User: The target is bacterial large ribosomal subunit protein bL21.

Target sequence: MATFAVIKTGGKQYLVKEGSEVIVDRLGDKEKSKIELETLMTFDEEGKTVDLGMPDLAKKVQAEVISHSKGDKIRVARFKAKVRYRKVRGFRPFLTTLRIIKI

Starting minibinder: GYREKLREKYEKFKKAFESGDDSKIEEMIDIMEDVLNIFEKMGDEDNAHYMGVLLDEAEDLYEEGNLKILWTLFKIVANFLAQVLQ

Advisor: All structures and binding outcomes here are computed predictions, with no measurements behind them.

User: I need a binder at least as good as the starting one. Does the Asp46→Glu variant clear that bar?

Advisor: No, it is predicted to fall short. Binder Asp46, on helix 3, has no stable contact with the target. Glutamate keeps the charge and adds just one methylene, yet the variant cannot be placed reliably on the target. The contacts do not explain the loss. The starting design remains the parent sequence.

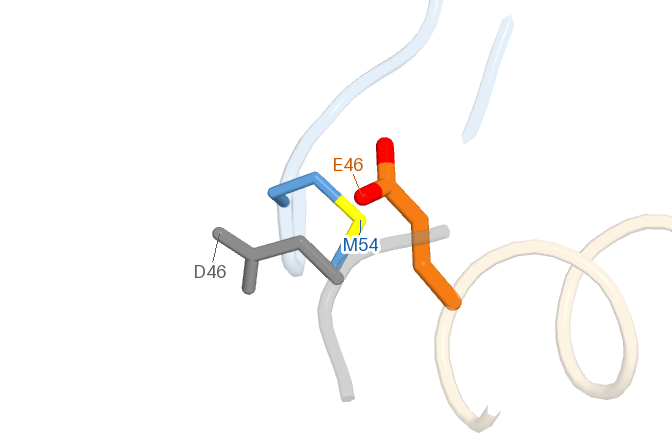
Asp46→Glu near target Met54, with the old side chain gray, the new one orange and target residues blue. These views use one predicted model apiece and draw its polar contacts as dashes; the description keeps to bonds found in a majority of the models.

User: Will Glu59→Tyr let the binder engage the target more strongly?

Advisor: No, predicted binding is about as strong. Glu59, on binder helix 3, rests against target Lys82. With tyrosine, the binder takes a different pose and the ring meets Ala77 and Phe79 in the same target loop. One set of contacts seems to replace another of similar value, and the mutation is not kept.

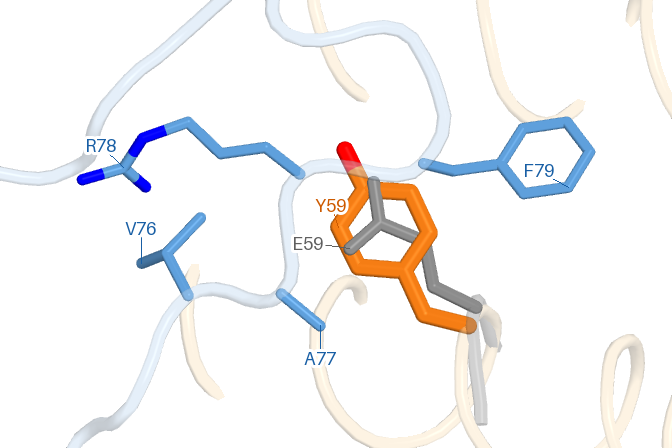
Glu59→Tyr with target Ala77, Arg78 and Phe79, the old binder overlaid on the new pose.

User: Where does Leu61→His land relative to the parent sequence?

Advisor: Below it in the predictions. Leu61, on binder helix 3, makes a hydrophobic contact with Leu15 on a target strand, whereas the histidine variant has no clear binding arrangement. A polar ring is probably a poor partner for that leucine. Leu61 stays.

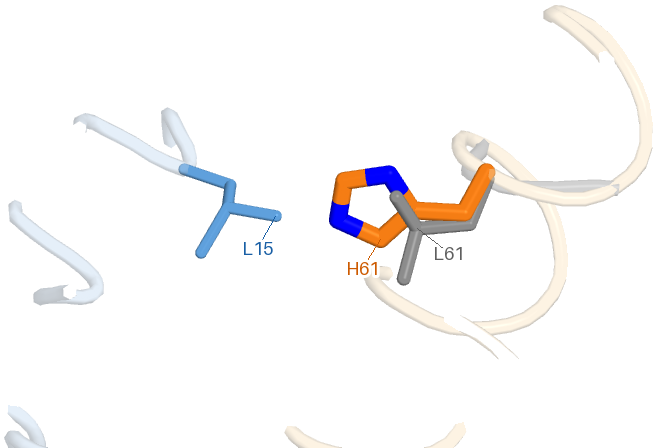
Leu61→His beside target Leu15, overlaid on the parent's pose.

User: Tighter or looser binding after Asp60→Tyr?

Advisor: Looser, as modelled. Asp60, on binder helix 3, has no consistent target partner, and the variant's placement is uncertain. The added bulk or the lost negative charge could matter, but no specific contact accounts for the result. Asp60 is retained.

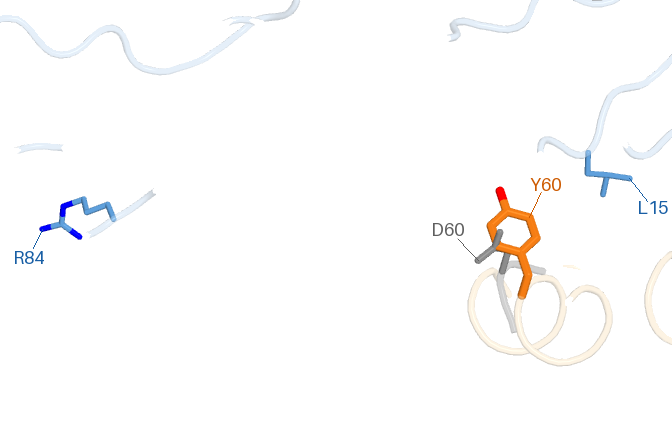
Asp60→Tyr with target Leu15 and Arg84.

User: Is Leu54→Ala at least as good as the parent sequence?

Advisor: No, its predicted binding is weaker. Binder Leu54 reaches from helix 3 to Met41 on a target strand. Alanine is probably too short to maintain that nonpolar contact, and no well-defined complex emerges. The parent sequence is unchanged.

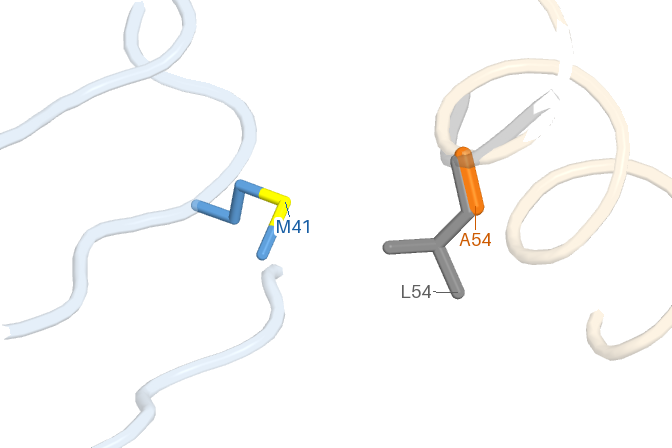
Leu54→Ala beside target Met41, overlaid on the parent's pose.

User: Does Glu63→Tyr strengthen binding?

Advisor: No, it is expected to stay about the same. Glu63, on binder helix 3, lies against target Lys80. With tyrosine, the pose shifts and the side chain touches target Ala77 instead. As at binder position 59, an aromatic ring finds another place on this loop without a clear benefit, so the glutamate stays.

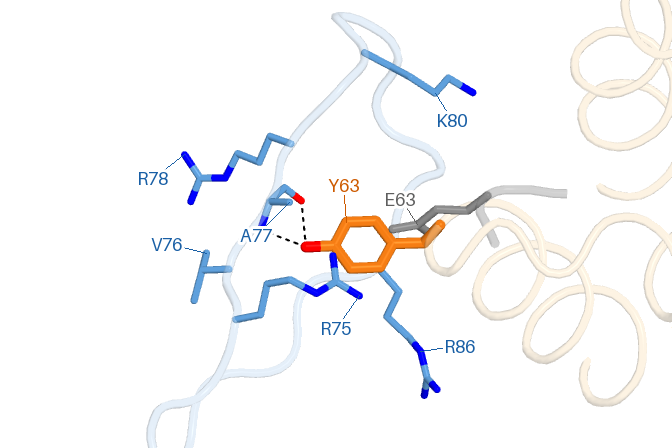
Glu63→Tyr with target residues including Ala77, Arg78 and Lys80.

User: How does Ile76→Phe rank against the parent sequence?

Advisor: Lower in predicted binding. Ile76, on binder helix 4, nestles among target Met41, Phe43, Gly47 and Val50. Phenylalanine is also hydrophobic, but it gives no dependable pose, which suggests that this site needs a shape that a larger, flat ring cannot supply. Ile76 is kept.

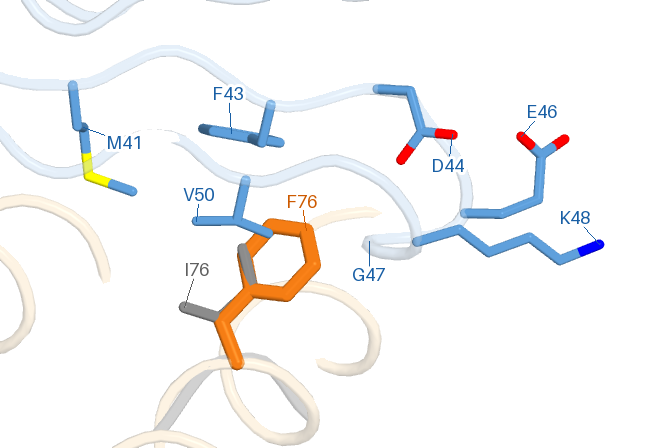
Ile76→Phe among target Met41, Phe43, Gly47 and Val50, overlaid on the parent's pose.

User: Does Tyr50→Phe tighten or loosen binding?

Advisor: It loosens it, according to the prediction. Tyr50, on binder helix 3, lies across target Leu52, Gly53 and Met54 and hydrogen-bonds to the Gly53 backbone. Phenylalanine lacks only the hydroxyl, so losing that bond is a plausible cause, though the variant's structure is too uncertain to confirm it. Tyr50 stays.

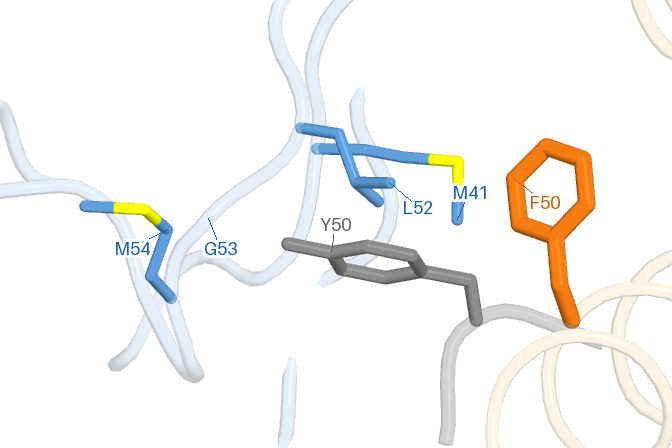
Tyr50→Phe with target Met41, Leu52, Gly53 and Met54.

User: Does Glu57→Leu meet the standard of the parent sequence?

Advisor: Yes, and it is predicted to surpass it by a wide margin. Glu57, on binder helix 3, touches target Val6 and hydrogen-bonds to target Gln13. Leucine gives up those contacts and settles against target Leu15 and Phe43. The likely explanation is that this largely nonpolar strand surface suits a hydrocarbon better than a carboxylate, which is costly to remove from water even when it makes a hydrogen bond.

Elsewhere, binder Asp46 gains a contact with target Met54, while binder Leu61 loses its close contact with target Leu15. This variant becomes the parent sequence.

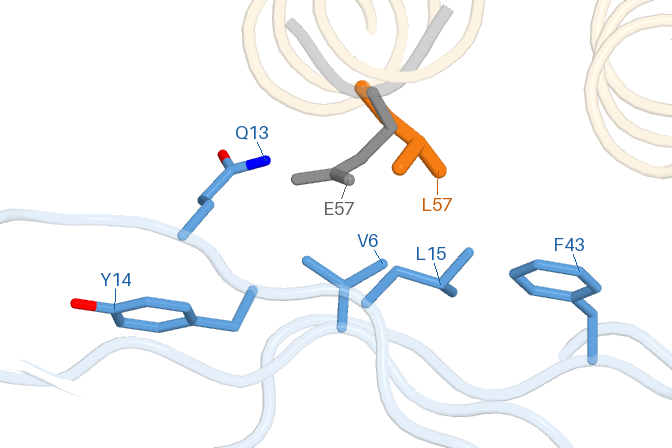
Glu57→Leu with target Val6, Gln13, Leu15 and Phe43.

User: Will Leu57→Arg make the binder hold on more strongly?

Advisor: No, far less strongly in the prediction. Binder Leu57 lies against target Leu15 and Phe43, and with arginine no convincing complex forms. Both a negative and a positive side chain rank well below leucine here, which points to a need for nonpolar character. Leu57 stays.

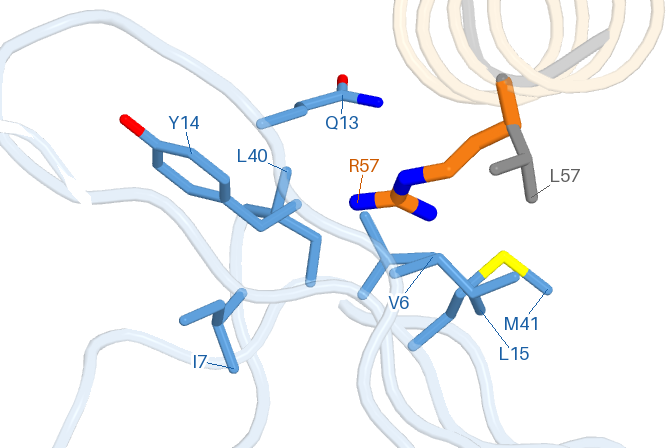
Leu57→Arg near target Val6, Gln13, Leu15 and Met41, overlaid on the parent's pose.

User: Where does Ile69→Phe stand relative to the parent sequence?

Advisor: Far below it, as computed. Ile69, on binder helix 4, fits against target Phe4 and Phe43, whereas phenylalanine only grazes target Leu15 in a shifted pose. Binder Val53 gains contact with target Met41, and binder Leu57 with target Val6 and Gln13. However, binder His49 loses its packing and hydrogen bond with target Pro55, and the Val53 backbone loses its bond to Gln13. The larger ring appears to unseat the binder, with effects well beyond its own site. Ile69 is retained.

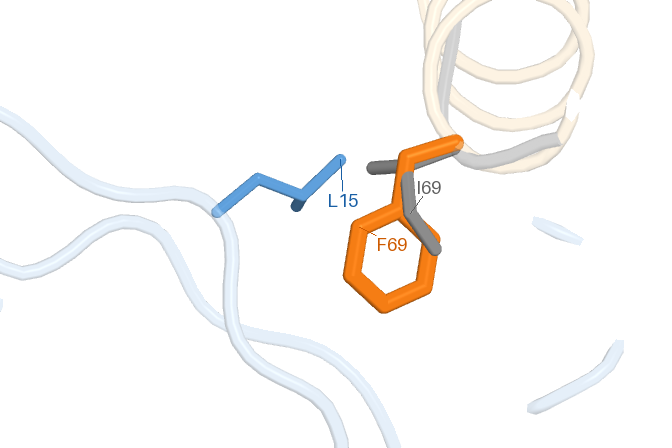
Ile69→Phe with target Leu15, the old binder overlaid on the new pose.

User: Tighter or looser with Ile76→His?

Advisor: Much looser, by prediction. In this parent sequence, binder Ile76 contacts target Phe43, Gly47 and Val50, and histidine leaves the binding mode unresolved. Its polarity may be unwelcome, but phenylalanine also loses here, so ring shape could be part of the problem. Isoleucine stays.

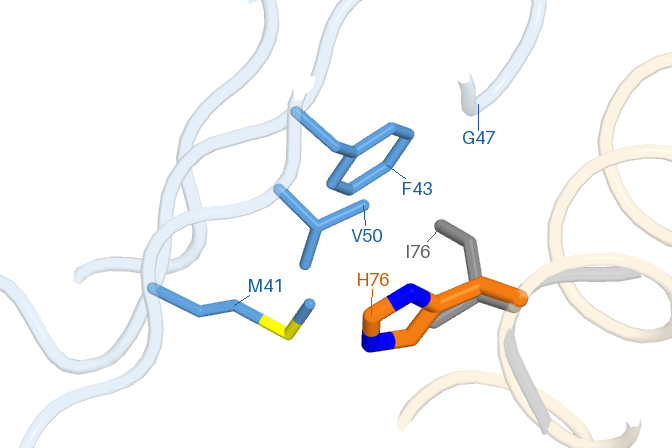
Ile76→His among target Met41, Phe43, Gly47 and Val50, overlaid on the parent's pose.

User: Does Leu54→Met at least match the parent sequence?

Advisor: Yes, and it exceeds it in predicted binding. Both side chains contact target Met41, and the variant adds a contact between Phe80, on binder helix 4, and target Leu52. Methionine's longer, flexible chain may let the surfaces settle together better, which also fits the loss with short alanine. The mutation joins Leu57 in the parent sequence.

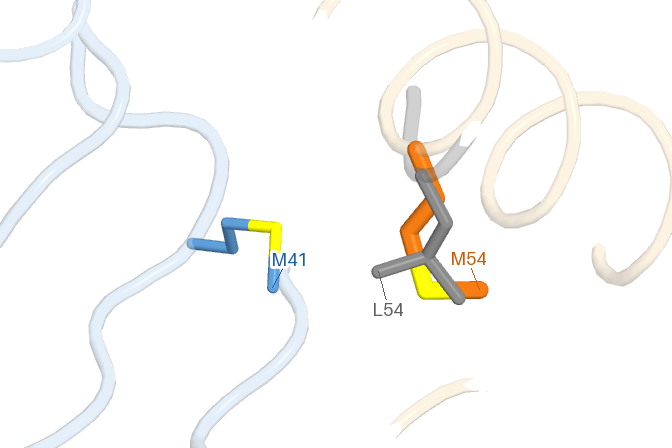
Binder Leu54→Met beside target Met41.

User: Will Leu61→Ile give a stronger grip on the target?

Advisor: No, the modelled grip is weaker. Binder Leu61 now only brushes target Leu15. Isoleucine makes fuller contact there, and binder Leu57 picks up target Val6, but binder Phe80 loses target Leu52. Branching closer to the backbone may alter how the helix sits, so that a local gain is paid for elsewhere. Leu61 stays.

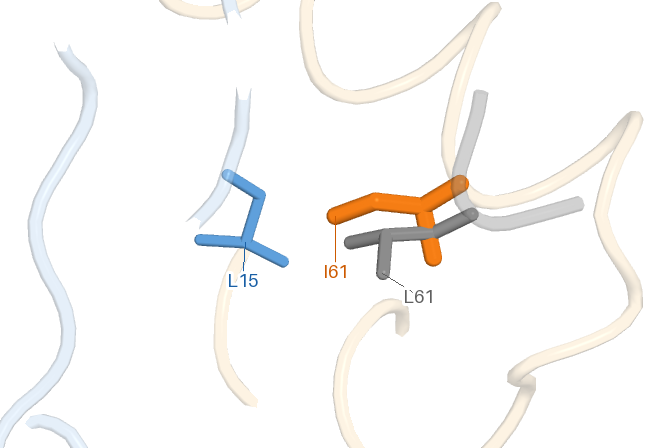
Leu61→Ile beside target Leu15.

User: Where does Asp46→Glu land on the current parent sequence?

Advisor: Above it in the predictions. Aspartate and glutamate both touch target Met54. With glutamate, binder His49 also contacts that methionine and hydrogen-bonds to the backbone of target Gly53, while binder Leu57 gains target Val6.

The same mutation is unfavorable in the starting design, where position 46 has no stable partner. With Leu57 and Met54 in the binder, it already touches the target, so the extra reach may now be useful. This variant becomes the parent sequence.

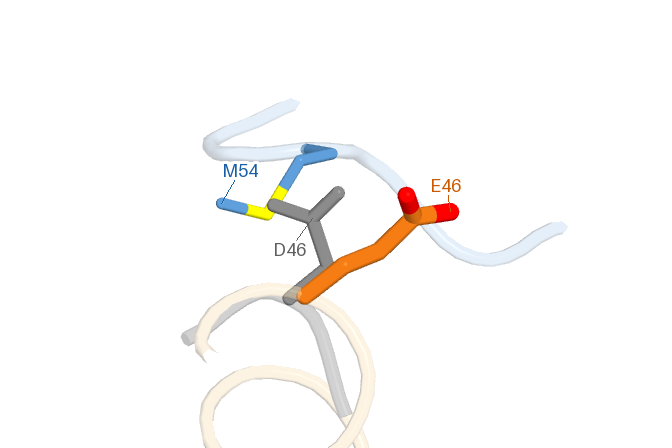
Binder Asp46→Glu beside target Met54.

User: Is binding tighter or looser after Leu61→Trp?

Advisor: It is predicted to be far looser. Binder Leu61 makes only glancing contact with target Leu15, yet the tryptophan variant has no trustworthy placement. Light contact need not mean room for a bulky ring. Since histidine and isoleucine also lose, leucine's shape and nonpolar character may both matter. The mutation is dropped.

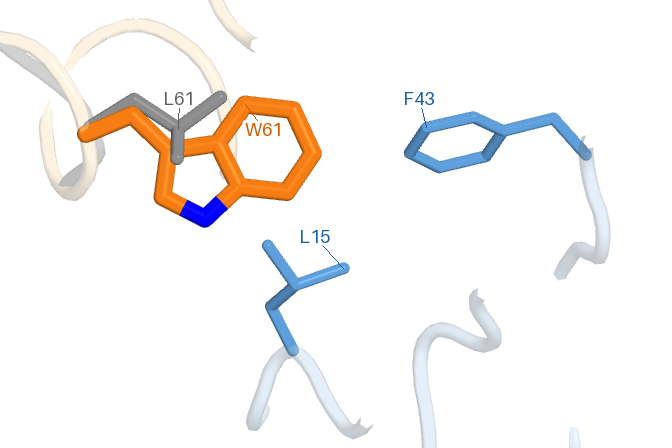
Leu61→Trp with target Leu15 and Phe43, overlaid on the parent's pose.

User: Which design is best overall?

Advisor: The Asp46→Glu/Leu54→Met/Glu57→Leu variant, which has a confidently modelled interface and is predicted to bind far better than the start.

Its sequence: GYREKLREKYEKFKKAFESGDDSKIEEMIDIMEDVLNIFEKMGDEENAHYMGVMLDLAEDLYEEGNLKILWTLFKIVANFLAQVLQ

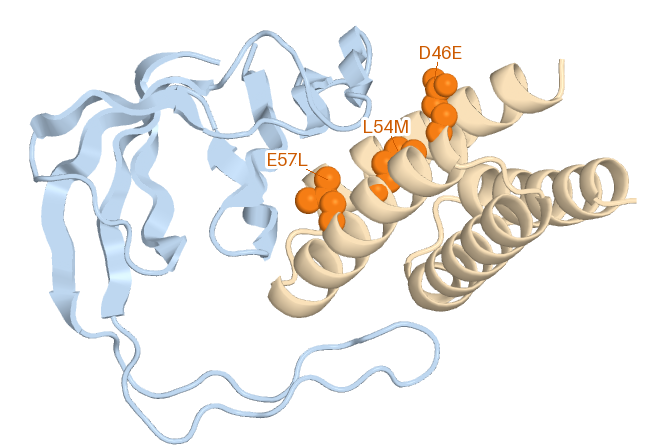
The final complex, with the target pale blue, the binder pale orange and the side chains that differ from the start as orange spheres.

User: What does this target want from a binder?

Advisor: The predictions favor nonpolar, nonaromatic side chains from helices 3 and 4 against the target's strands. Binder Leu57, the largest gain, covers target Val6, Leu15 and Phe43, and binder Met54 meets target Met41. Binder Ile69 fits against target Phe4 and Phe43, and binder Ile76 against target Met41, Phe43, Gly47 and Val50.

Along target Leu52 to Pro55, binder His49 supplies hydrogen bonds to the backbone. Beside it, Tyr50 is preferred to phenylalanine in the starting design, although its own hydrogen bond is absent from the final model. Binder Glu46 is favored in the design already carrying Leu57 and Met54.

Charged residues border this core. Binder Asp34, Asp60 and Lys68 form modelled salt bridges with target Lys82, Arg78 and Glu45, respectively, though only Asp60 is varied here.

On the binder, the predictions argue against charge at 57, alanine at 54, rings at 69 or 76, tyrosine at 60, and histidine, isoleucine or tryptophan in place of Leu61. Tyrosine at 59 or 63 brings no predicted advantage.